# Mutating a helical minibinder against CsoR

The target is the copper-sensing transcriptional repressor CsoR from a Clostridiaceae bacterium.

Target sequence: MKSRNKANELINLLKTARGQIDAIIEMVRDGKYCVDILVQLSAVQGIIKKSTITILENQIEKCLFDSTEDAEDRENKIKEIILAVKNCIKA

Starting binder: SEEEEEEEELVEIILAILRKLLKRVVKMAGGLGSRKIREIREAMAEVSKAEDPVEAVVKILLAMMEVQKEAKKAKKK

In silico complex, binder last:
């Protein structure tokens, strides 16, 4: 229920990014001014960052409210995800 | 100090997430674990001063898991 709703949020963010990338492709084909294209690329970067944070939030929520994993596995998984998010934001 | 700024941003993002989810943990606890919850809030306030802020937020998350575990155990009906 909540897990499905959270997956839909991420998918919608990614669909938005896909639509913006499609629009950027058309701007390039149309020979639009490069600064206008860079602005749109920056917007896509923002959506990707938000998607990364959404993944992190979803995993933290699972660790708190799902009881399927032991404490050591949850700790290791969380540290792994934090590192992955750090690397994504850093890029 | 780009690495320090990026780590500070990530720590603040995680803290924001933890504060949001703490509200749910407190609601589900229904008054149980009030001392641990107070300690969690104090720890959240001190993360910026921690020797390792990332480790500090991980420890806070683990403490929240313990409160949630105890609350679920008490509400097993």
């Amino acid at each position: 229920m909540k897990s499905r709703n959270k997956a839909n949020e991420l998918i919608n963010l990614l669909k938005t990014a896909r639509g913006q990338i499609d629009a950027i492709i058309e701007m390039v084909r149309d020979g639009k001014y490069c600064v206008d294209i860079l602005v749109q690329l920056s917007a896509v970067q923002g959506i990707i960052k938000k998607s990364t944070i959404t993944i992190l939030e979803n995993q933290i929520e699972k660790c708190l409210f799902d009881s399927t994993e032991d404490a050591e596995d949850r700790e290791n998984k969380i540290k792994e995800i934090i590192l992955a998010v750090k690397n994504c934001i850093k890029a | 100090s780009e690495e320090e700024e990026e780590e500070e941003e990530l720590v603040e993002i995680i803290l924001a997430i933890l504060r949001k989810l703490l509200k749910r943990v407190v609601k589900m606890a229904g008054g149980l674990g009030s001392r641990k919850i107070r300690e969690i809030r104090e720890a959240m306030a001190e993360v910026s001063k921690a020797e390792d802020p990332v480790e500090a937020v991980v420890k806070i998350l683990l403490a929240m898991m313990e409160v949630q575990k105890e609350a679920k155990k008490a509400k097993k009906k």

All structures and binding effects described here are inferred by computation, and none has been measured.

## The binder's face toward target Glu61 and Phe65

Trial 1 is p.Arg24Trp, with the starting design as the reference. Arg24, on binder helix 1, forms a salt bridge with target Glu61, rests on Phe65 and lies near the like-charged Lys2. The mutation is predicted to impair binding. Tryptophan still meets Phe65 but cannot pair with Glu61, and binder Ile17, Leu21 and Met28 each give up some packing. An aromatic ring seems a poor trade for the charge.

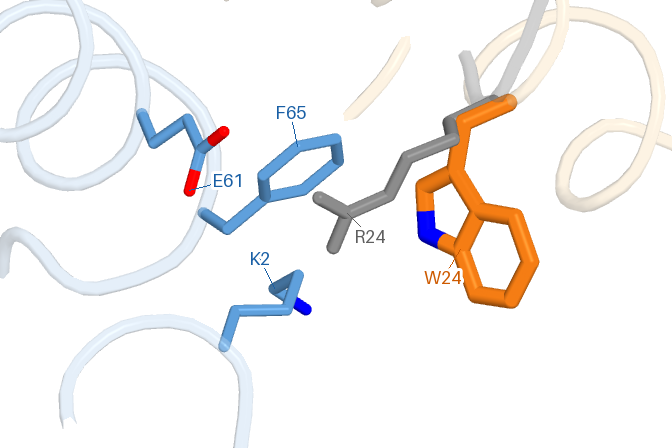
The p.Arg24Trp site with target Lys2, Glu61 and Phe65, showing the old side chain in gray, the new one in orange and target residues in blue. The close-ups each come from a single predicted structure, whose polar contacts are dashed; only those that persist from model to model count as bonds in the text.

Trial 2, p.Leu21Ile, changes a helix 1 leucine lying against target Ile60, Glu61 and Leu64. Binding-wise, the variant is predicted to be severely impaired. Isoleucine keeps those partners and adds Phe65, but binder Leu61 and Met64 lose target Ile60 and Leu64 respectively, and binder Glu7 loses its salt bridge to target Lys86. Branching close to the backbone may disturb how the helices sit.

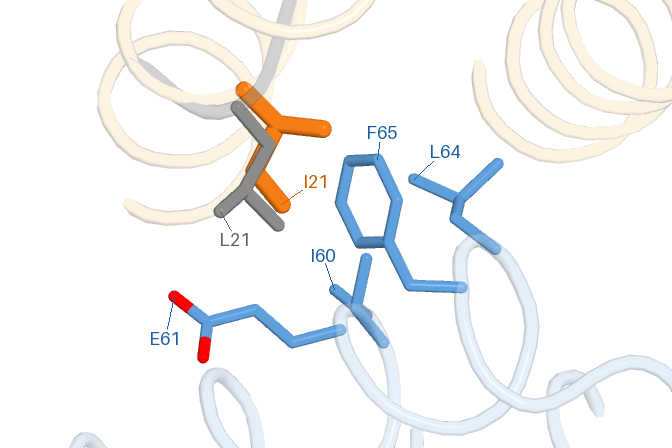
The p.Leu21Ile site with target Ile60, Glu61, Leu64 and Phe65.

Trial 3 is p.Val25Leu, a turn further along, where valine touches target Phe65. The variant is predicted to perform on par with the reference. Leucine only grazes the ring, and binder Leu61 slips off target Leu64, so close packing at position 25 appears dispensable.

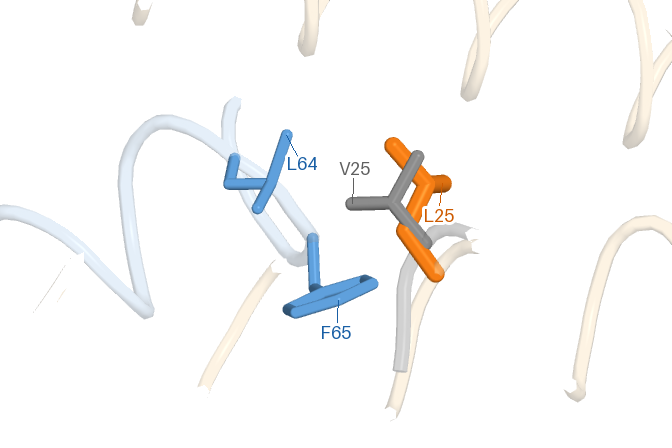
The p.Val25Leu site with target Leu64 and Phe65.

Trial 4 combines p.Leu18Val + p.Val25Trp + p.Val54Phe + p.Gln68Met. Binder Leu18 and Val54 brush target Ile60 and Ile82 respectively, while Val25 and Gln68 both contact target Phe65. This set greatly weakens predicted affinity. Phe54 gains packing on target Ile82 and Lys86, and Met68 stays on Phe65, but Val18 and Trp25 find no stable partner. Binder Leu21 also leaves target Ile60 and Leu64. The size changes may unsettle the nonpolar face, though no single one can be blamed.

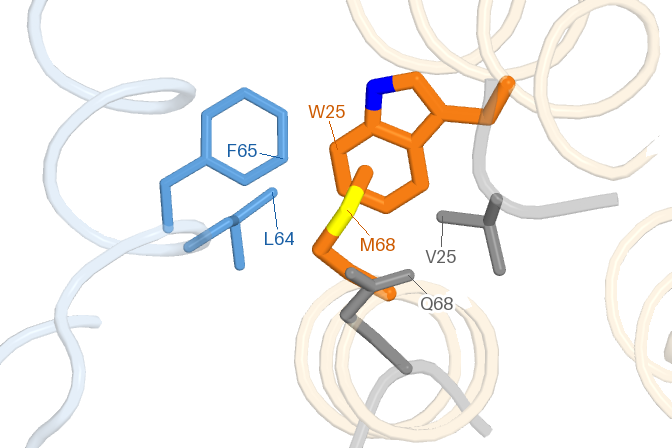
The p.Gln68Met and p.Val25Trp sites with target Leu64 and Phe65.

Trial 5, p.Arg24Leu, returns to the arginine spanning target Glu61 and Phe65, near Lys2. In the model, this form grips the target less tightly. Leucine retains Phe65 and drops the salt bridge, with no other packing lost. Since tryptophan also loses that bridge, the pairing with Glu61 is likely part of what arginine contributes.

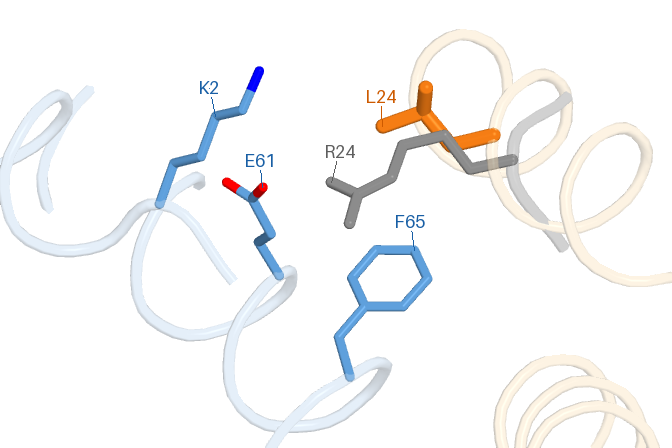
The p.Arg24Leu site with target Lys2, Glu61 and Phe65.

## The start of helix 1 and target Lys90

Trial 6 is p.Glu6Ala. Binder Glu6 lies against target Lys90 without forming a salt bridge. My guess from the prediction is that the mutation strengthens binding, and it becomes part of the reference. Alanine still touches Lys90, binder Glu3 now pairs with target Lys86, and binder Leu10 extends onto target Ile82 and Val85. A small, helix-favoring residue may let this end settle closer, with no salt bridge sacrificed.

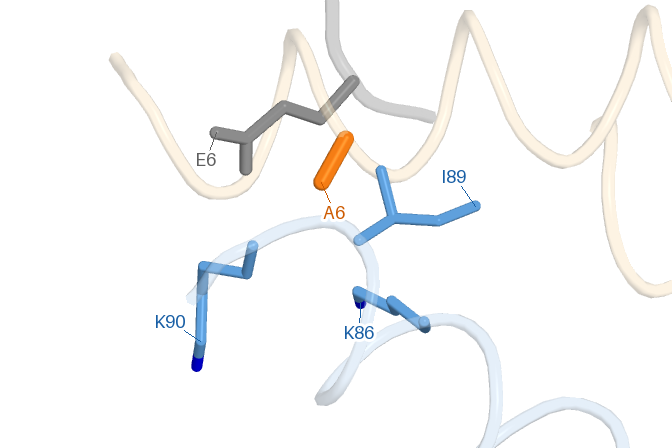
The p.Glu6Ala site with target Lys86, Ile89 and Lys90.

## Helix 3 along the target surface

Trial 7, p.Gln68Asn, shortens a binder side chain resting on target Phe65. It probably makes no difference to predicted binding. Asparagine exchanges that packing for a hydrogen bond to the backbone of target Leu64, while binder Leu61 loses target Ile60. The gains and losses seem to cancel.

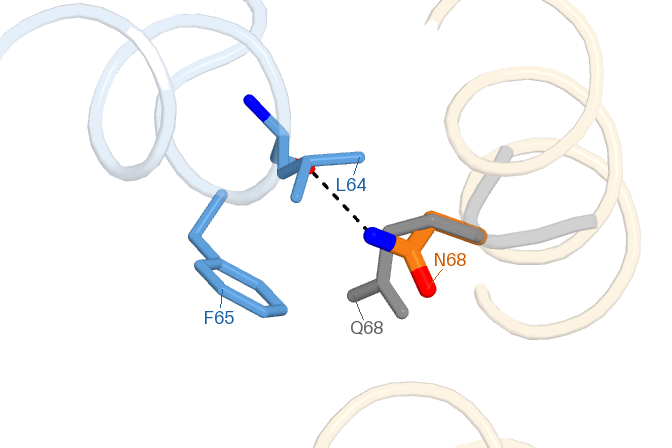
The p.Gln68Asn site with target Leu64 and Phe65.

Trial 8 is p.Glu55Leu + p.Val58Ser + p.Met64Phe + p.Lys72Leu. Binder Glu55 pairs with target Lys79 near the like-charged Glu75, and Val58 packs against both. Binder Met64 meets target Leu64, and Lys72 skims target Phe65. Predicted binding is badly impaired. Phe64 keeps its partner, but neither new leucine holds a contact and Ser58 hardly reaches Lys79. Binder Lys69 also ends up near the like-charged target Arg74. Losing both charge pairing and packing around Lys79 is a plausible cause, though the mutations are not separated.

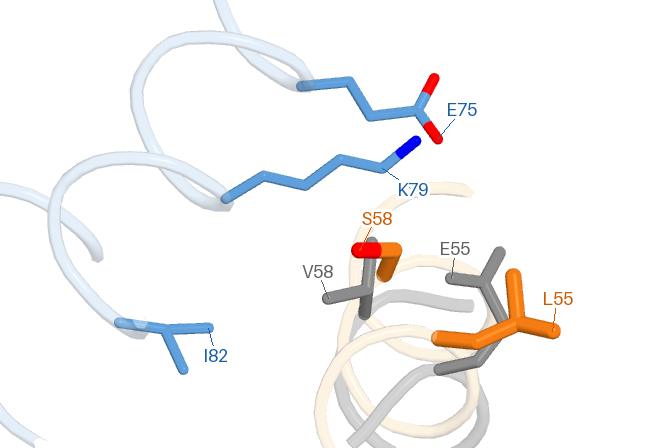
The p.Val58Ser and p.Glu55Leu sites with target Glu75, Lys79 and Ile82.

Trial 9, p.Met65Tyr, replaces a methionine nestled against target Cys63, Leu64 and Arg74. Against the target, the variant is expected to match the reference. Tyrosine packs on Leu64 and Arg74 and hydrogen-bonds to the latter, while binder Leu61 takes over the Cys63 contact. The site evidently has room for a polar ring, with no net gain here.

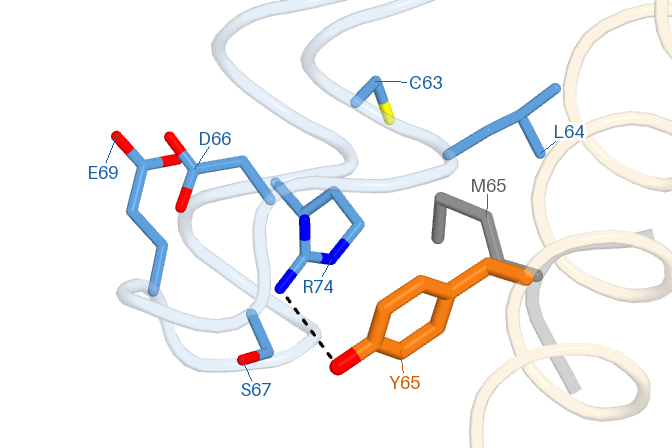
The p.Met65Tyr site with target Cys63, Leu64, Asp66, Ser67, Glu69 and Arg74.

## Packing along both binder helices

Trial 10 makes p.Leu10Val + p.Ile17Val + p.Leu21Pro + p.Val25Ile, all in helix 1. On the target, Leu10 covers Ile82, Val85, Lys86 and Ile89; Ile17 covers Leu56, Glu57 and Ile60; Leu21 meets Ile60, Glu61 and Leu64; and Val25 touches Phe65. Together the mutations lower predicted affinity. Val10 loses Ile82 and Ile89, Val17 loses Leu56, Pro21 shifts to Leu64 and Phe65, and Ile25 stays on Phe65. The salt bridge from binder Lys20 to target Glu57 also goes. Thinner packing and a proline in mid-helix could both contribute, despite some new contacts elsewhere.

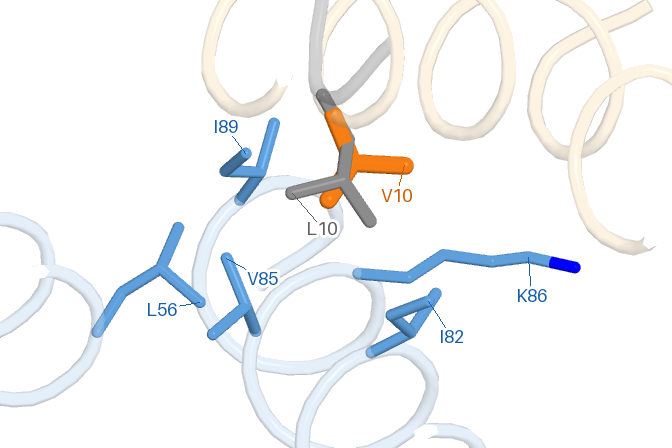
The p.Leu10Val site with target Leu56, Ile82, Val85, Lys86 and Ile89.

Trial 11 is p.Ile14Tyr + p.Met64Trp + p.Met65Ile + p.Gln68Met. The original residues contact, in order, target Ile82, Leu64, the Cys63–Leu64–Arg74 patch and Phe65. This form is predicted to grip far less tightly. No reliable bound arrangement emerges, so there are no new contacts to interpret. Two large rings may crowd the interface, but that is conjecture.

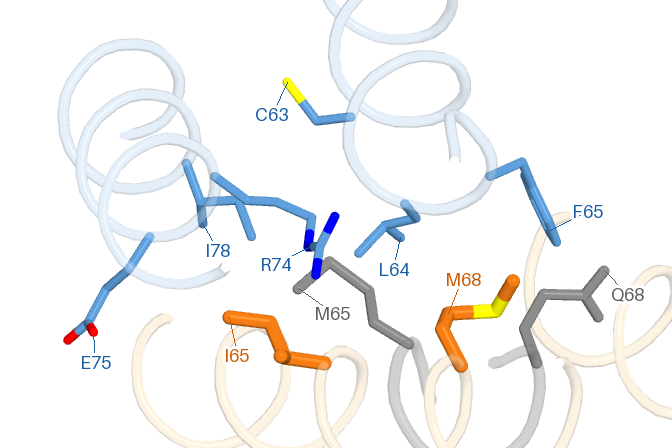
The p.Met65Ile and p.Gln68Met sites with target Cys63, Leu64, Phe65, Arg74, Glu75 and Ile78.

Trial 12 combines p.Glu3Tyr + p.Glu9Gln + p.Ile17Val + p.Leu62Tyr. Binder Glu3 and Glu9 pair with target Lys86 and Lys49 respectively. Ile17 sits on target Leu56, Glu57 and Ile60, and Leu62 on target Glu75. I read the prediction as a large loss of binding. Tyr3 and Gln9 trade their salt bridges for packing on target Lys90 and Ile89, binder Glu7 parts from Lys86, and Val17 again misses Leu56. Tyr62 adds a hydrogen bond to Glu75, apparently too little to offset the combined loss of charge pairs and packing.

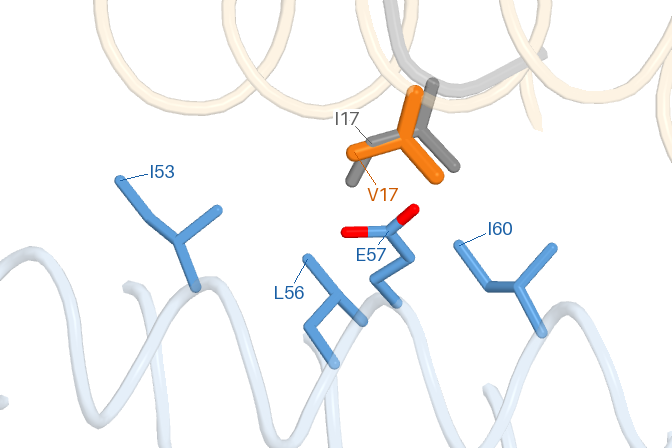
The p.Ile17Val site with target Ile53, Leu56, Glu57 and Ile60.

## Charged residues around the rim

Trial 13 is p.Glu3Asn alone, at the binder glutamate paired with target Lys86. It is expected to leave binding as it is. Asparagine makes only glancing contact with Lys86 and Lys90. This salt bridge seems expendable, perhaps because it is near the helix end and binder Glu7 also serves Lys86.

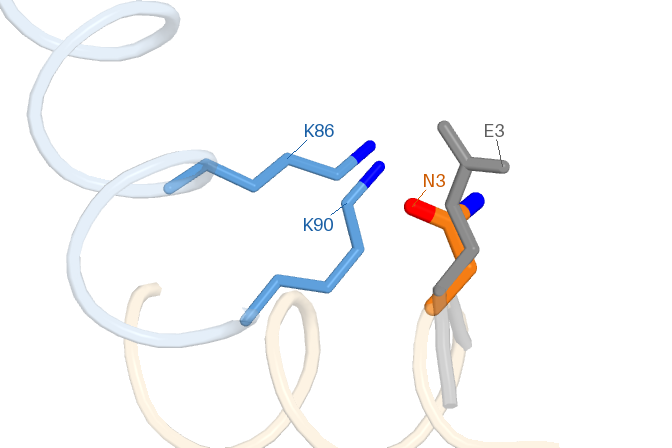
The p.Glu3Asn site with target Lys86 and Lys90.

Trial 14, p.Glu55Tyr, alters the helix 3 acid that pairs with target Lys79 beside Glu75. Binding-wise, the modelled variant is impaired. Tyrosine makes no lasting contact, and binder Met65 loses target Leu64. The attraction to Lys79 seems to be worth more than any relief from Glu75 repulsion.

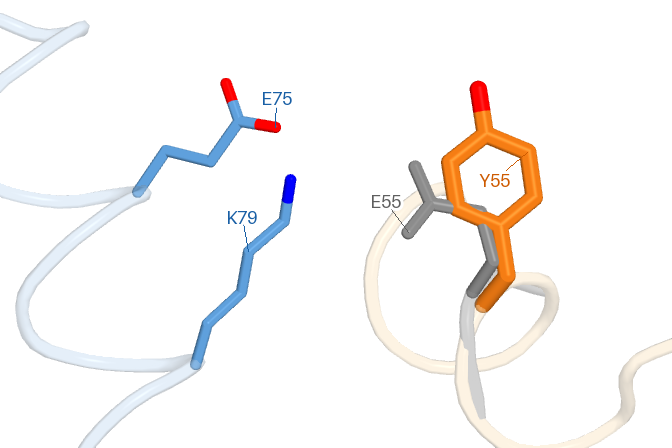
The p.Glu55Tyr site with target Glu75 and Lys79.

Trial 15 is p.Leu10Met + p.Lys20Arg + p.Glu55Asp + p.Lys72Phe. Binder Leu10 lies on target Ile82, Val85, Lys86 and Ile89. Binder Lys20 and Glu55 pair with target Glu57 and Lys79 respectively, and Lys72 grazes target Phe65. The variant is predicted to perform worse than the reference. Arg20 keeps its bridge, but Met10 loses Ile82, and neither Asp55 nor Phe72 engages the target steadily. The missing Lys79 pairing may contribute, although this combination cannot establish that.

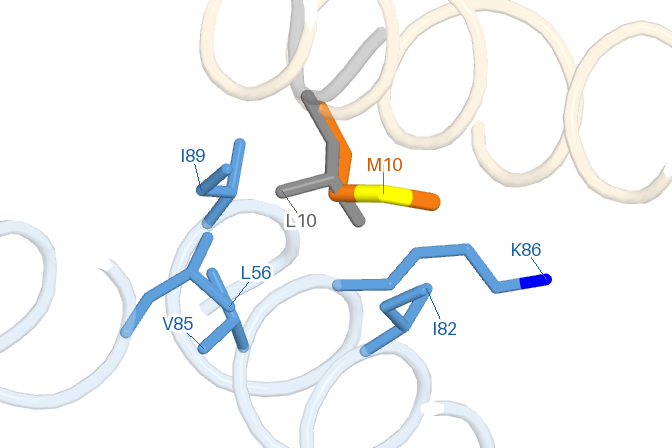
The p.Leu10Met site with target Leu56, Ile82, Val85, Lys86 and Ile89.

Trial 16, p.Lys72Arg, changes a late helix 3 residue that only just reaches target Phe65. Computed affinity stays about where it was. Arginine packs on Phe65 and hydrogen-bonds to its backbone, and binder Glu3 and Ile14 pick up target Lys90 and Leu56 respectively. These added contacts do not explain the flat result, though an exposed hydrogen bond often gains little over one to water.

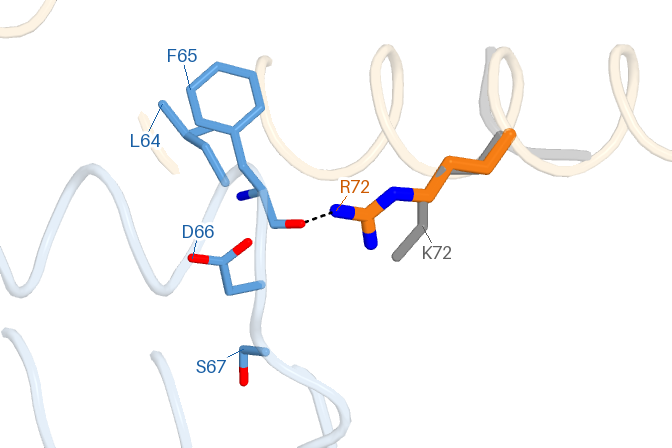
The p.Lys72Arg site with target Leu64, Phe65, Asp66 and Ser67.

Trial 17 is p.Glu2Gln, where the binder glutamate brushes target Lys90. This form is expected to grip just as tightly. Glutamine makes the same faint contact, suggesting that the charge here does little.

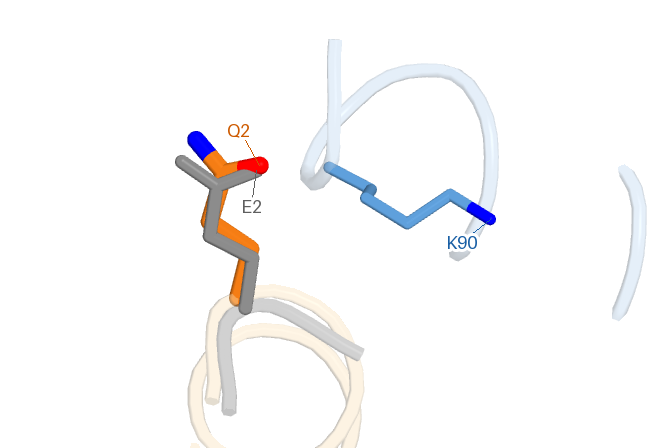
The p.Glu2Gln site with target Lys90.

## The target surface around Ile60 and Ile82

Trial 18, p.Leu21Ser, revisits the binder leucine on target Ile60, Glu61 and Leu64. My guess from the model is that binding is unchanged. Serine touches Phe65 instead, and binder Arg24 loses its bridge to target Glu61. The contacts do not explain why this costs so little. Set beside the isoleucine result, it suggests that an ill-fitting shape at position 21 matters more than missing bulk, and that the Arg24 bridge is not needed in every setting.

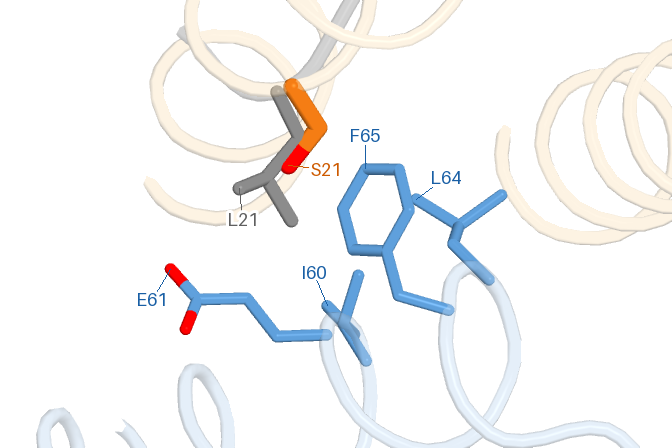
The p.Leu21Ser site with target Ile60, Glu61, Leu64 and Phe65.

Trial 19 is p.Leu10Val + p.Ile14Thr + p.Glu55Asp + p.Met65His. Binder Leu10 covers target Ile82, Val85, Lys86 and Ile89, and Ile14 touches Ile82. Binder Glu55 pairs with target Lys79, while Met65 rests on target Cys63, Leu64 and Arg74. The combination is predicted to improve binding, and it becomes the reference.

Val10 keeps all its partners but Ile89, which binder Glu9 picks up, and Thr14 lightly touches target Leu56, Ile60 and Ile82. Asp55 holds the Lys79 bridge this time. His65 packs on Arg74 and hydrogen-bonds to both it and the target Leu64 backbone, while binder Val58 and Leu62 gain target Ile78 and Arg74 respectively. Smaller side chains may allow a closer fit, but none can take sole credit: Val10 and Asp55 each also appear in a losing combination.

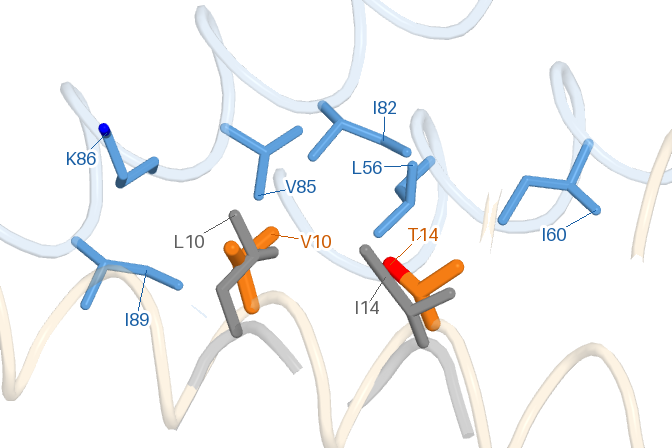
The p.Leu10Val and p.Ile14Thr sites with target Leu56, Ile60, Ile82, Val85, Lys86 and Ile89.

## What the CsoR surface asks of a binder

The best design overall carries p.Glu6Ala + p.Leu10Val + p.Ile14Thr + p.Glu55Asp + p.Met65His. It is predicted to bind better than the start, with a confidently modelled interface.

Final binder: SEEEEAEEEVVEITLAILRKLLKRVVKMAGGLGSRKIREIREAMAEVSKAEDPVDAVVKILLAMHEVQKEAKKAKKK

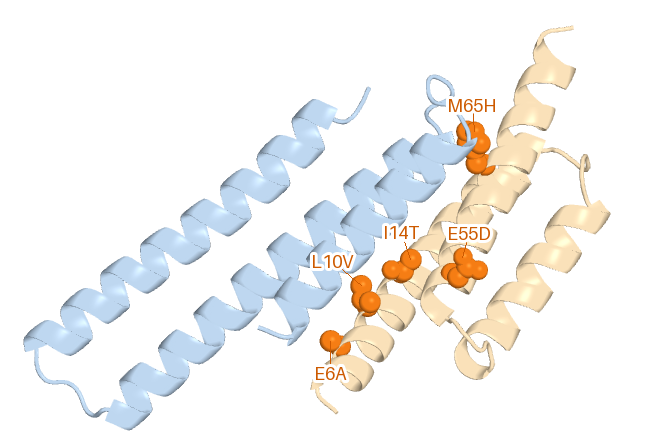
The final complex, with the target pale blue, the binder pale orange and side chains that differ from the start as orange spheres.

The predictions favor small or medium aliphatic side chains along the target's nonpolar stripe, which runs from Val85 and Ile82 past Ile78, Leu56 and Ile60 to Leu64 and Phe65. Binder positions 10, 13, 17, 21, 25, 28, 58, 61 and 64 supply most of that packing, though several are never tested alone. Alanine is favored over glutamate at position 6, and threonine fits at 14 in the final combination. Position 21 accepts leucine or serine but not isoleucine.

Around the stripe, the predictions favor arginine at binder position 24, facing target Glu61, and an acid at 55 that actually reaches target Lys79. The final design also keeps binder Glu9 paired with target Lys49 and binder Lys20 with target Glu57. At position 65, a polar ring can hydrogen-bond to target Arg74: tyrosine is neutral, and histidine belongs to the best combination. Positions 2, 3, 68 and 72 tolerate the polar swaps tried singly.

The predictions argue against nonpolar or aromatic replacements at binder positions 24 and 55. Combinations that put large rings at 14, 25, 54 or 64, or that shorten Ile17, also fare poorly in the models, although the individual causes remain unresolved.